# Fitting a nanobody to a charged site on a CYTH domain

A surface crowded with both positive and negative charges is an awkward thing to bind. Charged groups are already well served by water, so a binder that covers them must supply partners without bringing like charges together. The target here, a CYTH domain-containing protein, poses this problem: arginines and lysines share its surface with glutamates, aspartates and scattered nonpolar side chains.

Target sequence: MAQEIERKFLVVDDSYKQEAYSQSRIVQGYICSARGRTVRVRIRGDKGYLTIKGASNASGMSRYEWEKEISLQEAEELMKLCEPGVIDKTRYLVKSGKHTFEIDEFYGDNEGLVVAEVELKYEDESYEKPHFIGQEVTGDVRYYNSSLMKTPFCRWETL

Starting nanobody: QVQLVESGGGLVQAGGSLRLSCAASGFTGSIDLMAWFRRAPGKEREFVAAIFEKDGRTFYTDSVKGRFTISRDHAKNTVSLQMNSLRPEDTAVYYCAAATRDSDDDDHDYEVYWGQGTRVTVSA

Folding the sequences together gives this model.
């Protein structure tokens, strides 16, 4: 079964900020990241979310999930209990033809990193690239959130 | 204990070919993708190629498209990088990487593992 298809890119300038029709702040971290018992705090815009997930079943295809919307104030306090590696970014949405690009500008230990993504229905689907799109980094696992939490952008040159 | 072990590096003349292999062992979860990176002297590690396990999609950095081919051998649990038309600028230590996924939307469930590297030297 084909998985969700994403293409990832770096950007060559900040013009996406003027072209975006939407933006939202996203902050997330884990109070507990242990496999089979994760506790995640996420702030998206003016709302917070507390998510608890159990172990995956034998196939790796399902797991217990519990999530509750919490107030921004509650999420901010719980964020202080998170393990190191909190992700802090602003997501901009830019229309390009039939597609939407999501541009994430990172802060904190990932300061200076901007990553754009587009979701496609199939591998060979044509799409229009905005002019701010630069080098493709699809498949470069260093840009995964889990990798950035453990090995933030500020430390890449010491790898 | 998870291990990624690269092999196949060596010295080759420009225009030549090499095939790198990476054997994966000790994984208890499913591997989502495998990739090759390289580090040239005095430079940062850079992405070369990746292959997604489930559908076989491949991605390459621009400088190697048409010359390098990444492939997967499910029977041997290995990933390979066929490198043709080698150039002196391809000289680097090549690293294998694997990412495991625990079926979450884009969150913390990925784990990324790295091999020790294998040296490729392309002489003019």
């Amino acid at each position: 079964m084909a998985q969700e298809i994403e293409r990832k890119f770096l950007v060559v300038d900040d013009s996406y900020k003027q072209e975006a029709y939407s933006q939202s702040r996203i902050v997330q971290g884990y109070i507990c990241s242990a496999r089979g018992r994760t506790v995640r705090v996420r702030i998206r815009g003016d709302k917070g979310y507390l998510t608890i997930k159990g172990a995956s079943n034998a196939s790796g295809m399902s797991r217990y999930e519990w999530e509750k919307e919490i107030s921004l104030q509650e999420a901010e306090e719980l964020m202080k209990l998170c393990e190191p590696g909190v992700i802090d970014k602003t997501r901009y949405l830019v229309k390009s033809g039939k597609h939407t690009f999501e541009i994430d500008e990172f802060y904190g230990d990932n300061e200076g990193l901007v990553v754009a993504e587009v979701e496609l229905k199939y591998e060979d689907e044509s799409y229009e690239k905005p002019h701010f799109i630069g080098q493709e980094v699809t498949g470069d696992v260093r840009y995964y959130n889990s990798s950035l939490m453990k090995t933030p952008f500020c430390r890449w040159e010491t790898l | 204990q998870v291990q990624l072990v690269e092999s196949g590096g060596g010295l080759v003349q420009a225009g030549g070919s090499l095939r790198l292999s990476c054997a994966a062992s000790g994984f208890t979860g499913s591997i989502d993708l495998m990739a090759w990176f390289r580090r040239a002297p005095g430079k940062e590690r850079e992405f070369v190629a990746a292959i997604f396990e489930k559908d076989g999609r491949t991605f390459y950095t621009d400088s190697v498209k048409g010359r390098f081919t990444i492939s997967r051998d499910h029977a041997k649990n290995t990933v390979s990088l066929q490198m043709n038309s080698l150039r002196p600028e391809d000289t680097a230590v090549y690293y294998c990487a694997a990412a495991t996924r625990d079926s979450d939307d884009d969150d913390h469930d990925y784990e990324v593992y790295w091999g020790q590297g294998t040296r490729v030297t392309v002489s003019a």

All structures and binding outcomes here are computed, and none has been measured. Residues are numbered sequentially along each chain, not by an antibody scheme. Each variant makes one or more swaps in the binding loops (CDR1, CDR2 and CDR3) and is compared with the parent, the best design so far.

## The acidic CDR3 and its neighboring loops

The first variant combines A50L in CDR2 with H108I and V112F in CDR3. Its predicted association with the target is disfavored relative to the parent. All three swaps install sizable hydrophobic side chains, which generally need a nonpolar surface to lie against. Neither the starting nanobody nor this variant can be placed reliably on the target, however, so contacts cannot explain the result.

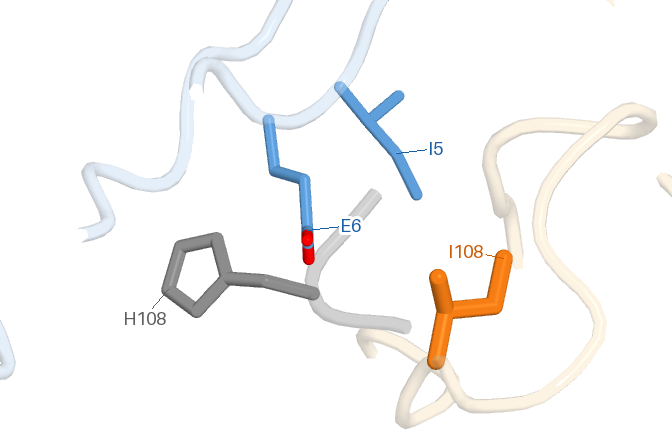
H108I near target I5 and E6, with the parent laid onto the variant's pose, the old side chain gray, the new one orange and target residues blue. In every panel, a dashed line is a polar contact in that particular model; the text goes by what most predictions agree on, which may be fewer bonds.

Relative to the parent, A50I with the CDR3 swaps T100S and D104R is predicted to make the nanobody a poorer binder. The set adds bulk at 50, removes a methyl group at 100 and reverses a charge at 104. The binding geometry remains uncertain, and no one swap can be blamed.

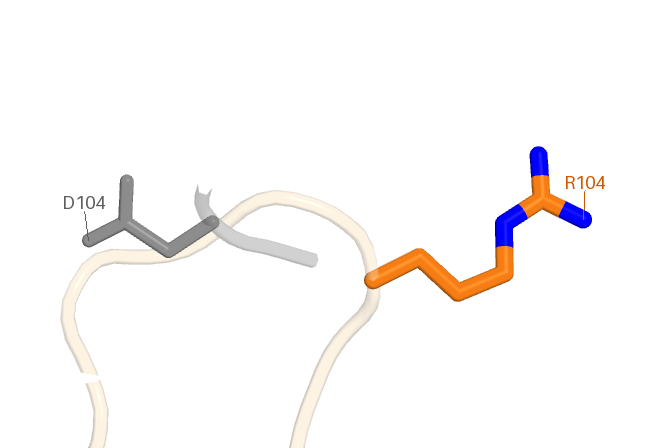
D104R, with the parent laid onto the variant's pose and no target residue close enough to draw.

With F52L alone, in CDR2, the modelled hold on the target loosens. Leucine keeps the position hydrophobic but gives up the flat ring. This suggests that phenylalanine's size or shape matters, although neither model is firm enough to identify its partner.

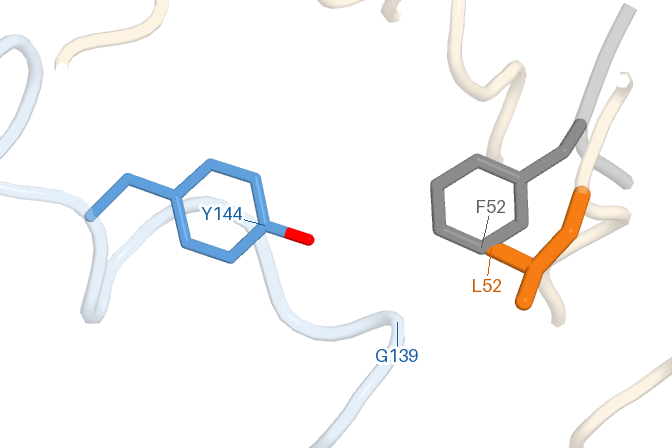
F52L with target G139 and Y144.

For the binder carrying D105Q, D106T and Y110P, the computed association is less favorable than the parent's. CDR3 sheds two negative charges and trades an aromatic ring for proline, which restricts the backbone. Without a dependable pose, the effects of charge and loop shape cannot be separated.

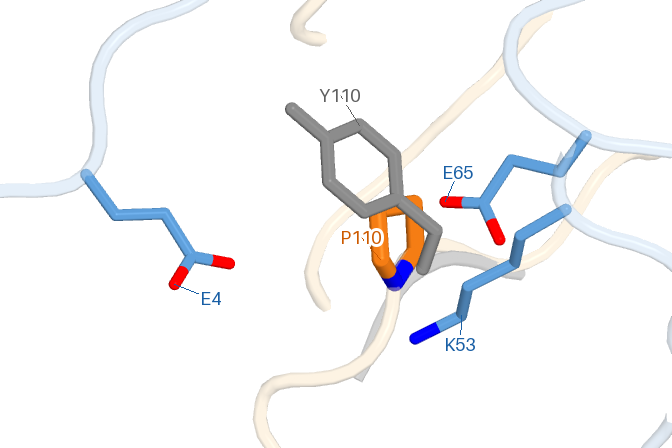
Y110P with target E4, K53 and E65, the parent superposed on the variant's pose.

Together, F52R, D109E and V112L make a poorer predicted binder than the parent. A charge replaces the CDR2 ring, while an acid and a hydrophobic side chain in CDR3 each grow by one carbon. The result fits a preference for phenylalanine at 52, but the placement is unresolved and any of the swaps could contribute.

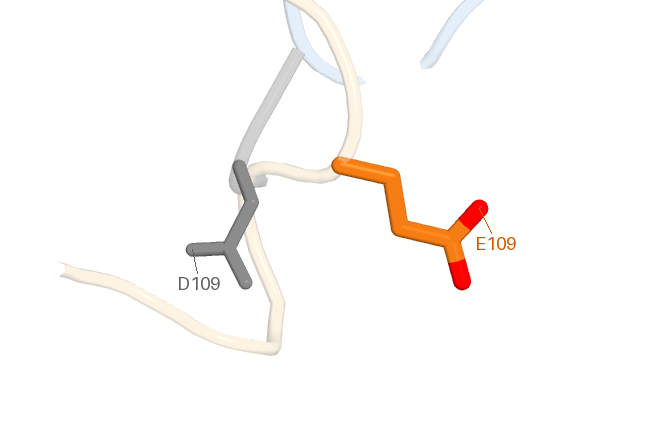
D109E, with the parent superposed on the variant's pose and no target residue within drawing distance.

With L33A in CDR1, R57F in CDR2 and S103D in CDR3, the hold is expected to loosen. These swaps shorten a hydrophobic side chain, exchange a positive charge for a ring and add another acid to CDR3. Again there are no trustworthy contacts to interpret.

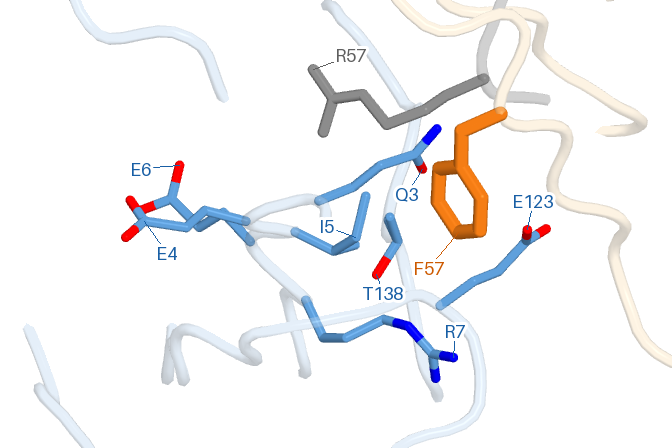
R57F among target Q3, E4, I5, E6, R7, E123 and T138.

## The C-terminal half of CDR3

For the variant carrying A50S, D102F and H108F, predicted association is disfavored relative to the parent. CDR2 gains a hydroxyl and CDR3 two phenyl rings, with no clear binding mode emerging. Leucine, isoleucine and serine at 50 have now all appeared in losing variants, but always alongside other swaps, so the case for alanine is only suggestive.

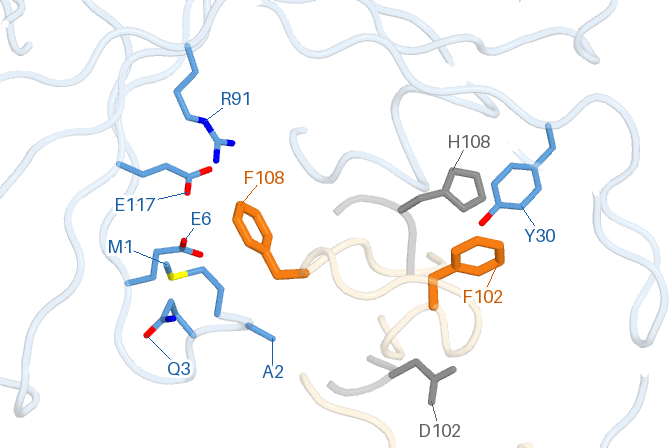
H108F and D102F with target M1, A2, Q3, E6, Y30, R91 and E117, the parent laid onto the variant's pose.

On its own, V112F is predicted to make the nanobody a poorer binder than the parent. Here the cost belongs to a single swap, from a compact branched side chain to a large ring near the end of CDR3. Bulk may be unwelcome there, though the models are too uncertain to show why.

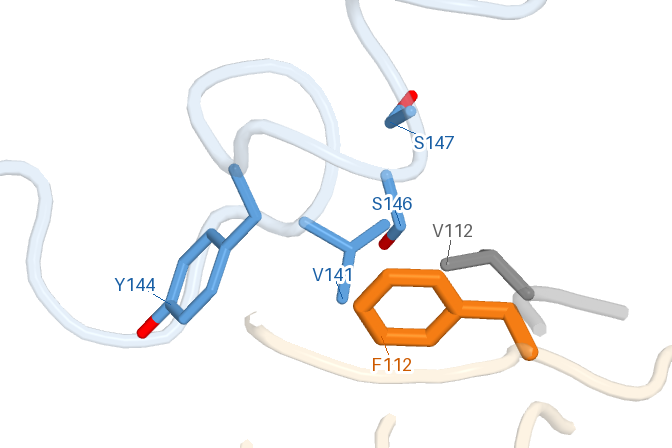
V112F with target V141, Y144, S146 and S147.

With H108K, the modelled hold on the target tightens. Histidine is mostly neutral at physiological pH, whereas lysine carries a positive charge on a flexible arm. K108 has no consistent target partner in this variant, so direct contacts do not explain the gain. It may offset some of the negative charge crowded into CDR3, which the isoleucine and phenylalanine tried earlier could not do. H108K is carried forward in the new parent.

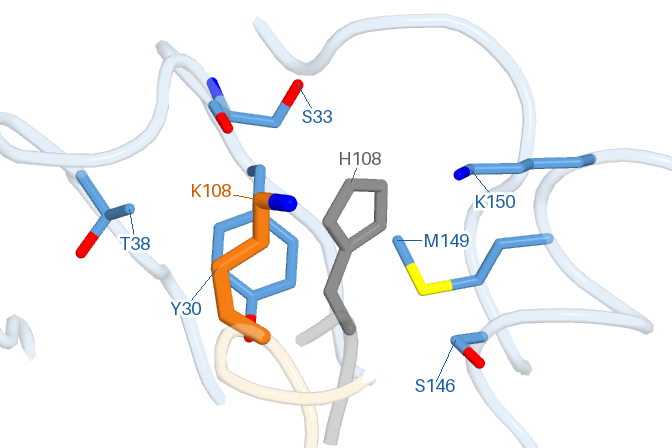
H108K with target Y30, S33, T38, S146, M149 and K150.

## CDR1 and the CDR2 turn

For the binder carrying S30P in CDR1 with D55G and R57S in CDR2, predicted association is favored over the parent. Before the swaps, binder D55 sits close to target E123, acid against acid. Glycine removes that charge, and its backbone hydrogen-bonds to target Q3. Binder R57 rests against E123, whereas the smaller S57 makes a hydrogen bond to it. Farther away, binder D105 gains a salt bridge with target R42.

Position 30 has no lasting target contact as either serine or proline. Relief of repulsion is a plausible reason for the gain, but the swaps are not tested separately. All three pass into the parent.

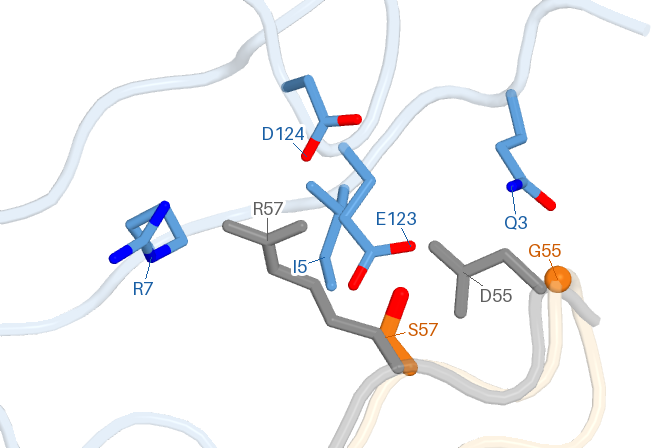
R57S and D55G with target Q3, I5, R7, E123 and D124.

## CDR3 against the target's strands and helices

Relative to this parent, D107T makes a poorer binder in the prediction. Binder D107 forms a salt bridge with R42 on a target strand, while the neutral threonine only grazes target Q28, R42 and N145. Next door, binder K108, which by now lies against target E6 and pairs with its charge, loses both interactions. The aspartate therefore seems to serve twice, meeting a basic patch and helping to position its neighbor.

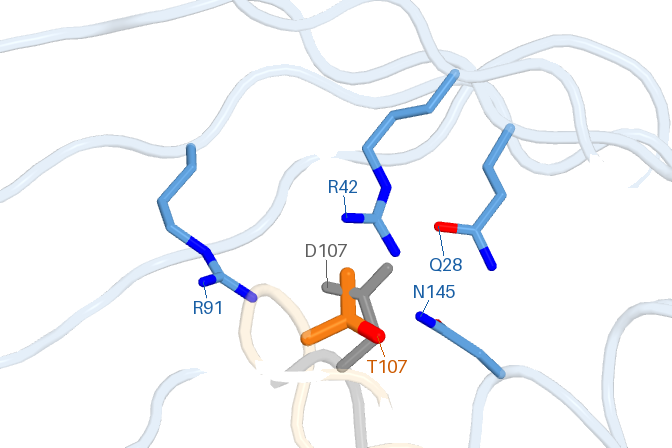
D107T with target Q28, R42, R91 and N145.

With V112F, now made in the current parent, the predicted hold loosens sharply. Binder V112 sits against V141 on a target helix, and with phenylalanine the nanobody no longer has a well-defined placement. A snug contact with little spare room would account for this, and would also fit the earlier losses involving phenylalanine or leucine here.

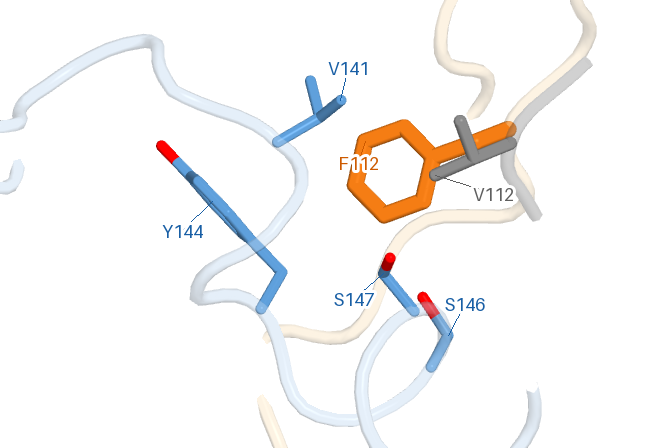
The V112F swap beside target V141, Y144, S146 and S147.

For the binder carrying D32Y in CDR1 with D106Y and Y113W in CDR3, computed association is strongly favored over the parent. Binder D32 has no regular partner, but Y32 lies against target Q3 and hydrogen-bonds to the backbone of target E6. Position 106 exchanges a salt bridge with target R42 for packing against target I26 and R44. W113 reaches target R35, where Y113 made no persistent contact. Aromatic rings suit such partners because they can cover both aliphatic carbons and flat amide or guanidinium groups.

The surrounding interface shifts too. Binder A99 meets target Y144, binder D109 gains a hydrogen bond to target Q28, and binder D107 trades its salt bridge with R42 for a backbone hydrogen bond. Binder L33 and F52 lose their contacts with target Y144 and G139, respectively. The new interactions apparently outweigh the lost ones, though the credit belongs to the set, and all three swaps are kept.

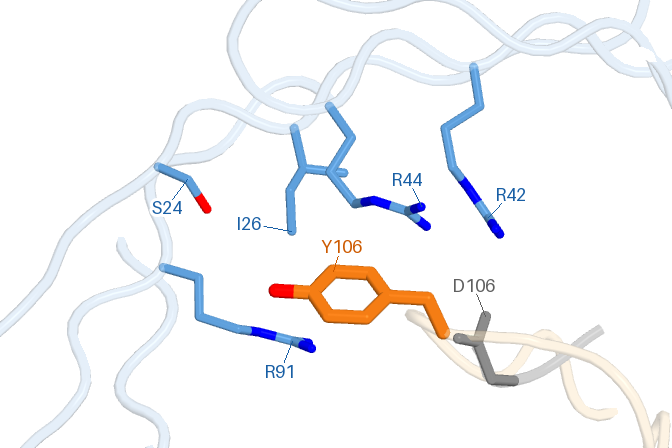
D106Y with target S24, I26, R42, R44 and R91.

## Contacts across the three loops

Relative to the new parent, L33Y is expected to make a far poorer binder. This CDR1 leucine touches target V141, the same residue that binder V112 meets. With tyrosine, no convincing arrangement of the complex is found. A larger ring with a polar tip probably fits badly into this small hydrophobic cluster, even though tyrosine is accommodated just one position earlier.

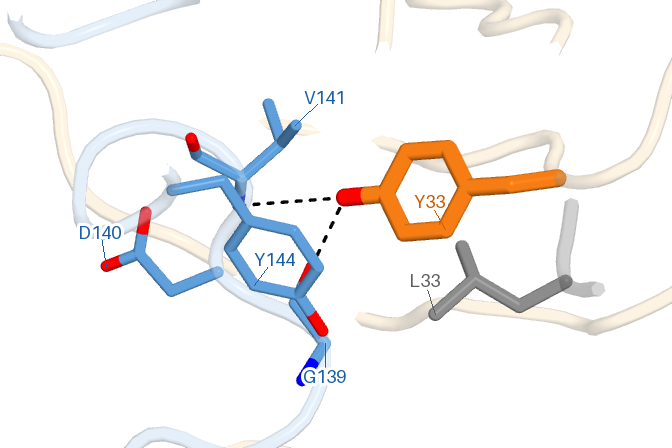
L33Y with target G139, D140, V141 and Y144.

With K54N in CDR2 and D104Y and D109K in CDR3, the modelled hold loosens greatly. In the parent, binder K54 leans on target Q3 and hydrogen-bonds to the backbone of target K121, while binder D104 only brushes target K53. Binder D109 is much more involved, with hydrogen bonds to target Q28, Y30 and N145 and salt bridges to target R40 and R42.

The variant cannot be positioned with confidence. Putting lysine where an acid met those arginines is the likeliest cause, but the other swaps may share the cost.

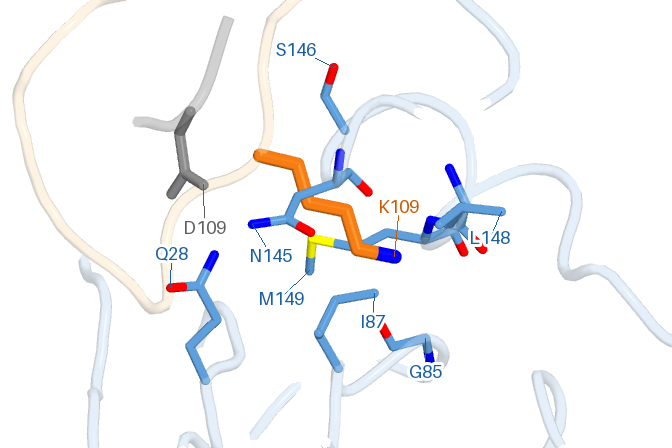
D109K with target Q28, G85, I87, N145, S146, L148 and M149, the variant laid onto the parent's pose.

For the binder carrying D104P alone, predicted association is strongly disfavored relative to the parent. Locally, only the glancing contact with target K53 disappears. Elsewhere, binder D102 loses its salt bridge with K53, binder Y32 its hydrogen bond to the target E6 backbone, and binder D107 its backbone hydrogen bond with target R42. New packing of binder L33, F52 and F59 against target Y144, G139 and I5, respectively, does not compensate.

Proline may reshape CDR3. However, arginine and tyrosine at 104 also appear in losing combinations, so the aspartate itself may help organize the loop.

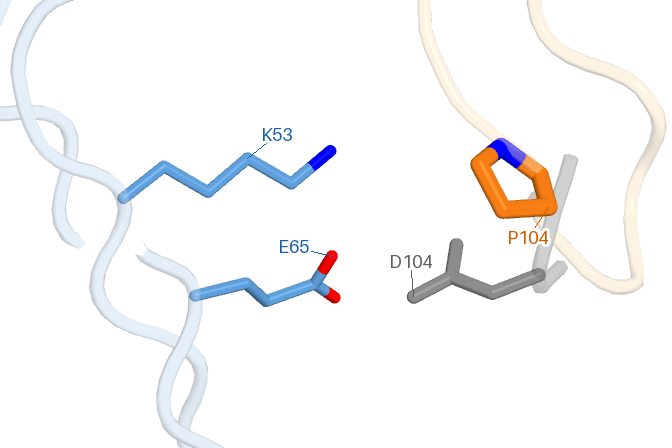
D104P with target K53 and E65.

Compared with the parent, S57Y makes a much poorer predicted binder. The small CDR2 serine now nestles against target E123, and tyrosine leaves the binding mode undetermined. Arginine could lie against E123 earlier, so length alone is an unlikely explanation. A broad, rigid ring may be the difficulty, which would also fit the losing variant that contained R57F.

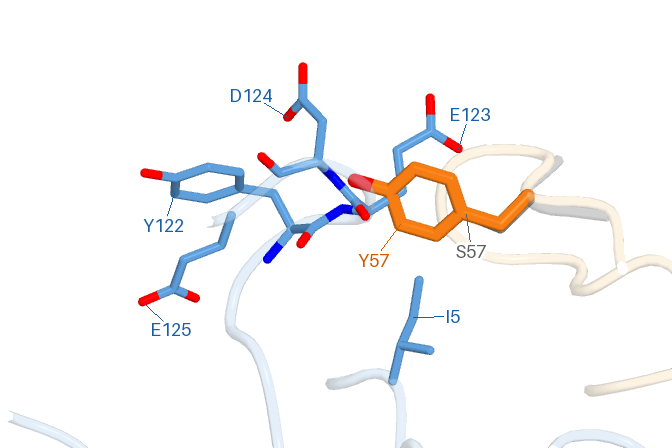
S57Y with target I5, Y122, E123, D124 and E125, the variant laid onto the parent's pose.

With Y32I in CDR1, the computed hold loosens markedly. Isoleucine keeps neither the packing against target Q3 nor the hydrogen bond to the target E6 backbone, and it finds no stable substitute. Binder F52 also parts from target I5, and binder D107 loses its backbone hydrogen bond with target R42. Hydrophobic character alone appears insufficient here, and tyrosine's reach, ring and hydroxyl are the likely advantages.

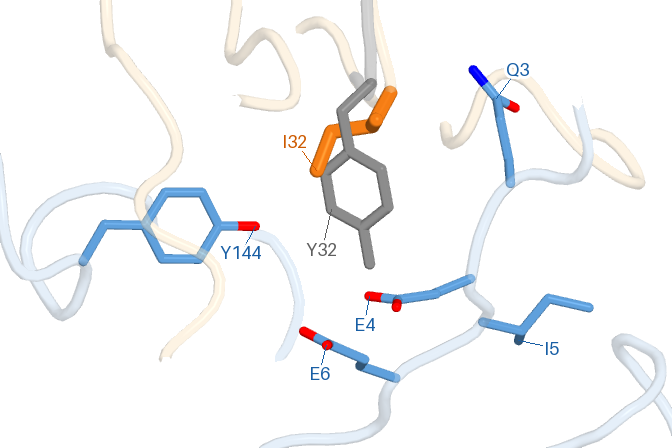
Y32I with target Q3, E4, I5, E6 and Y144.

## The interface as a whole

The best design carries S30P, D32Y, D55G, R57S, D106Y, H108K and Y113W. It is predicted to bind far better than the starting nanobody, with moderate confidence in the modelled interface.

Final sequence: QVQLVESGGGLVQAGGSLRLSCAASGFTGPIYLMAWFRRAPGKEREFVAAIFEKGGSTFYTDSVKGRFTISRDHAKNTVSLQMNSLRPEDTAVYYCAAATRDSDDYDKDYEVWWGQGTRVTVSA

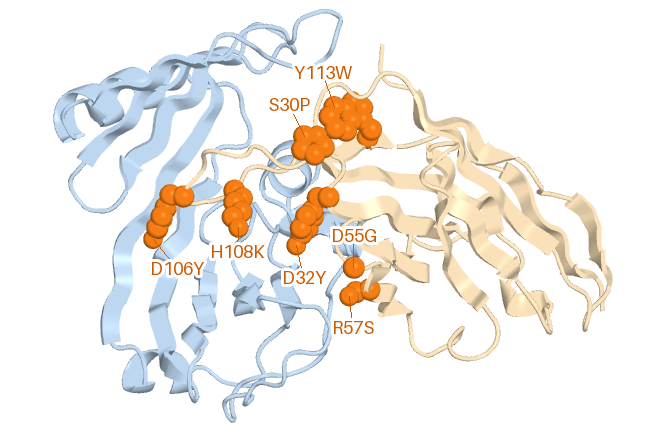
The whole final complex, with the target pale blue, the binder pale orange and side chains that differ from the start as orange spheres.

The predictions favor a CDR3 that matches the target's charges locally. Acids at binder 107 and 109 face the basic strands, with D107 pairing with target K89 and R91, and D109 with target R40 and R42. Between them, binder K108 pairs with target E6 and E119. Binder D102 and E111 add salt bridges to target K53 and R35, respectively. The match is imperfect, since D102 also lies near target E65, and D107 near the target's own D104.

Around these charges, the predictions favor tyrosine at binder 32 and, on evidence from combined swaps only, aromatic rings at 106 and 113 and small neutral residues at 55 and 57. Phenylalanine suits binder 52, against target I5 and T138. Target V141 is best met by the aliphatic L33 and V112 of the binder, supported by framework F37 and W114.

The models argue against rings at binder 33, 57 and 112, proline at 104, isoleucine at 32 and loss of the acid at 107. More tentatively, they discourage an acid at 55 beside target E123, and a positive charge at 109 among the target's arginines.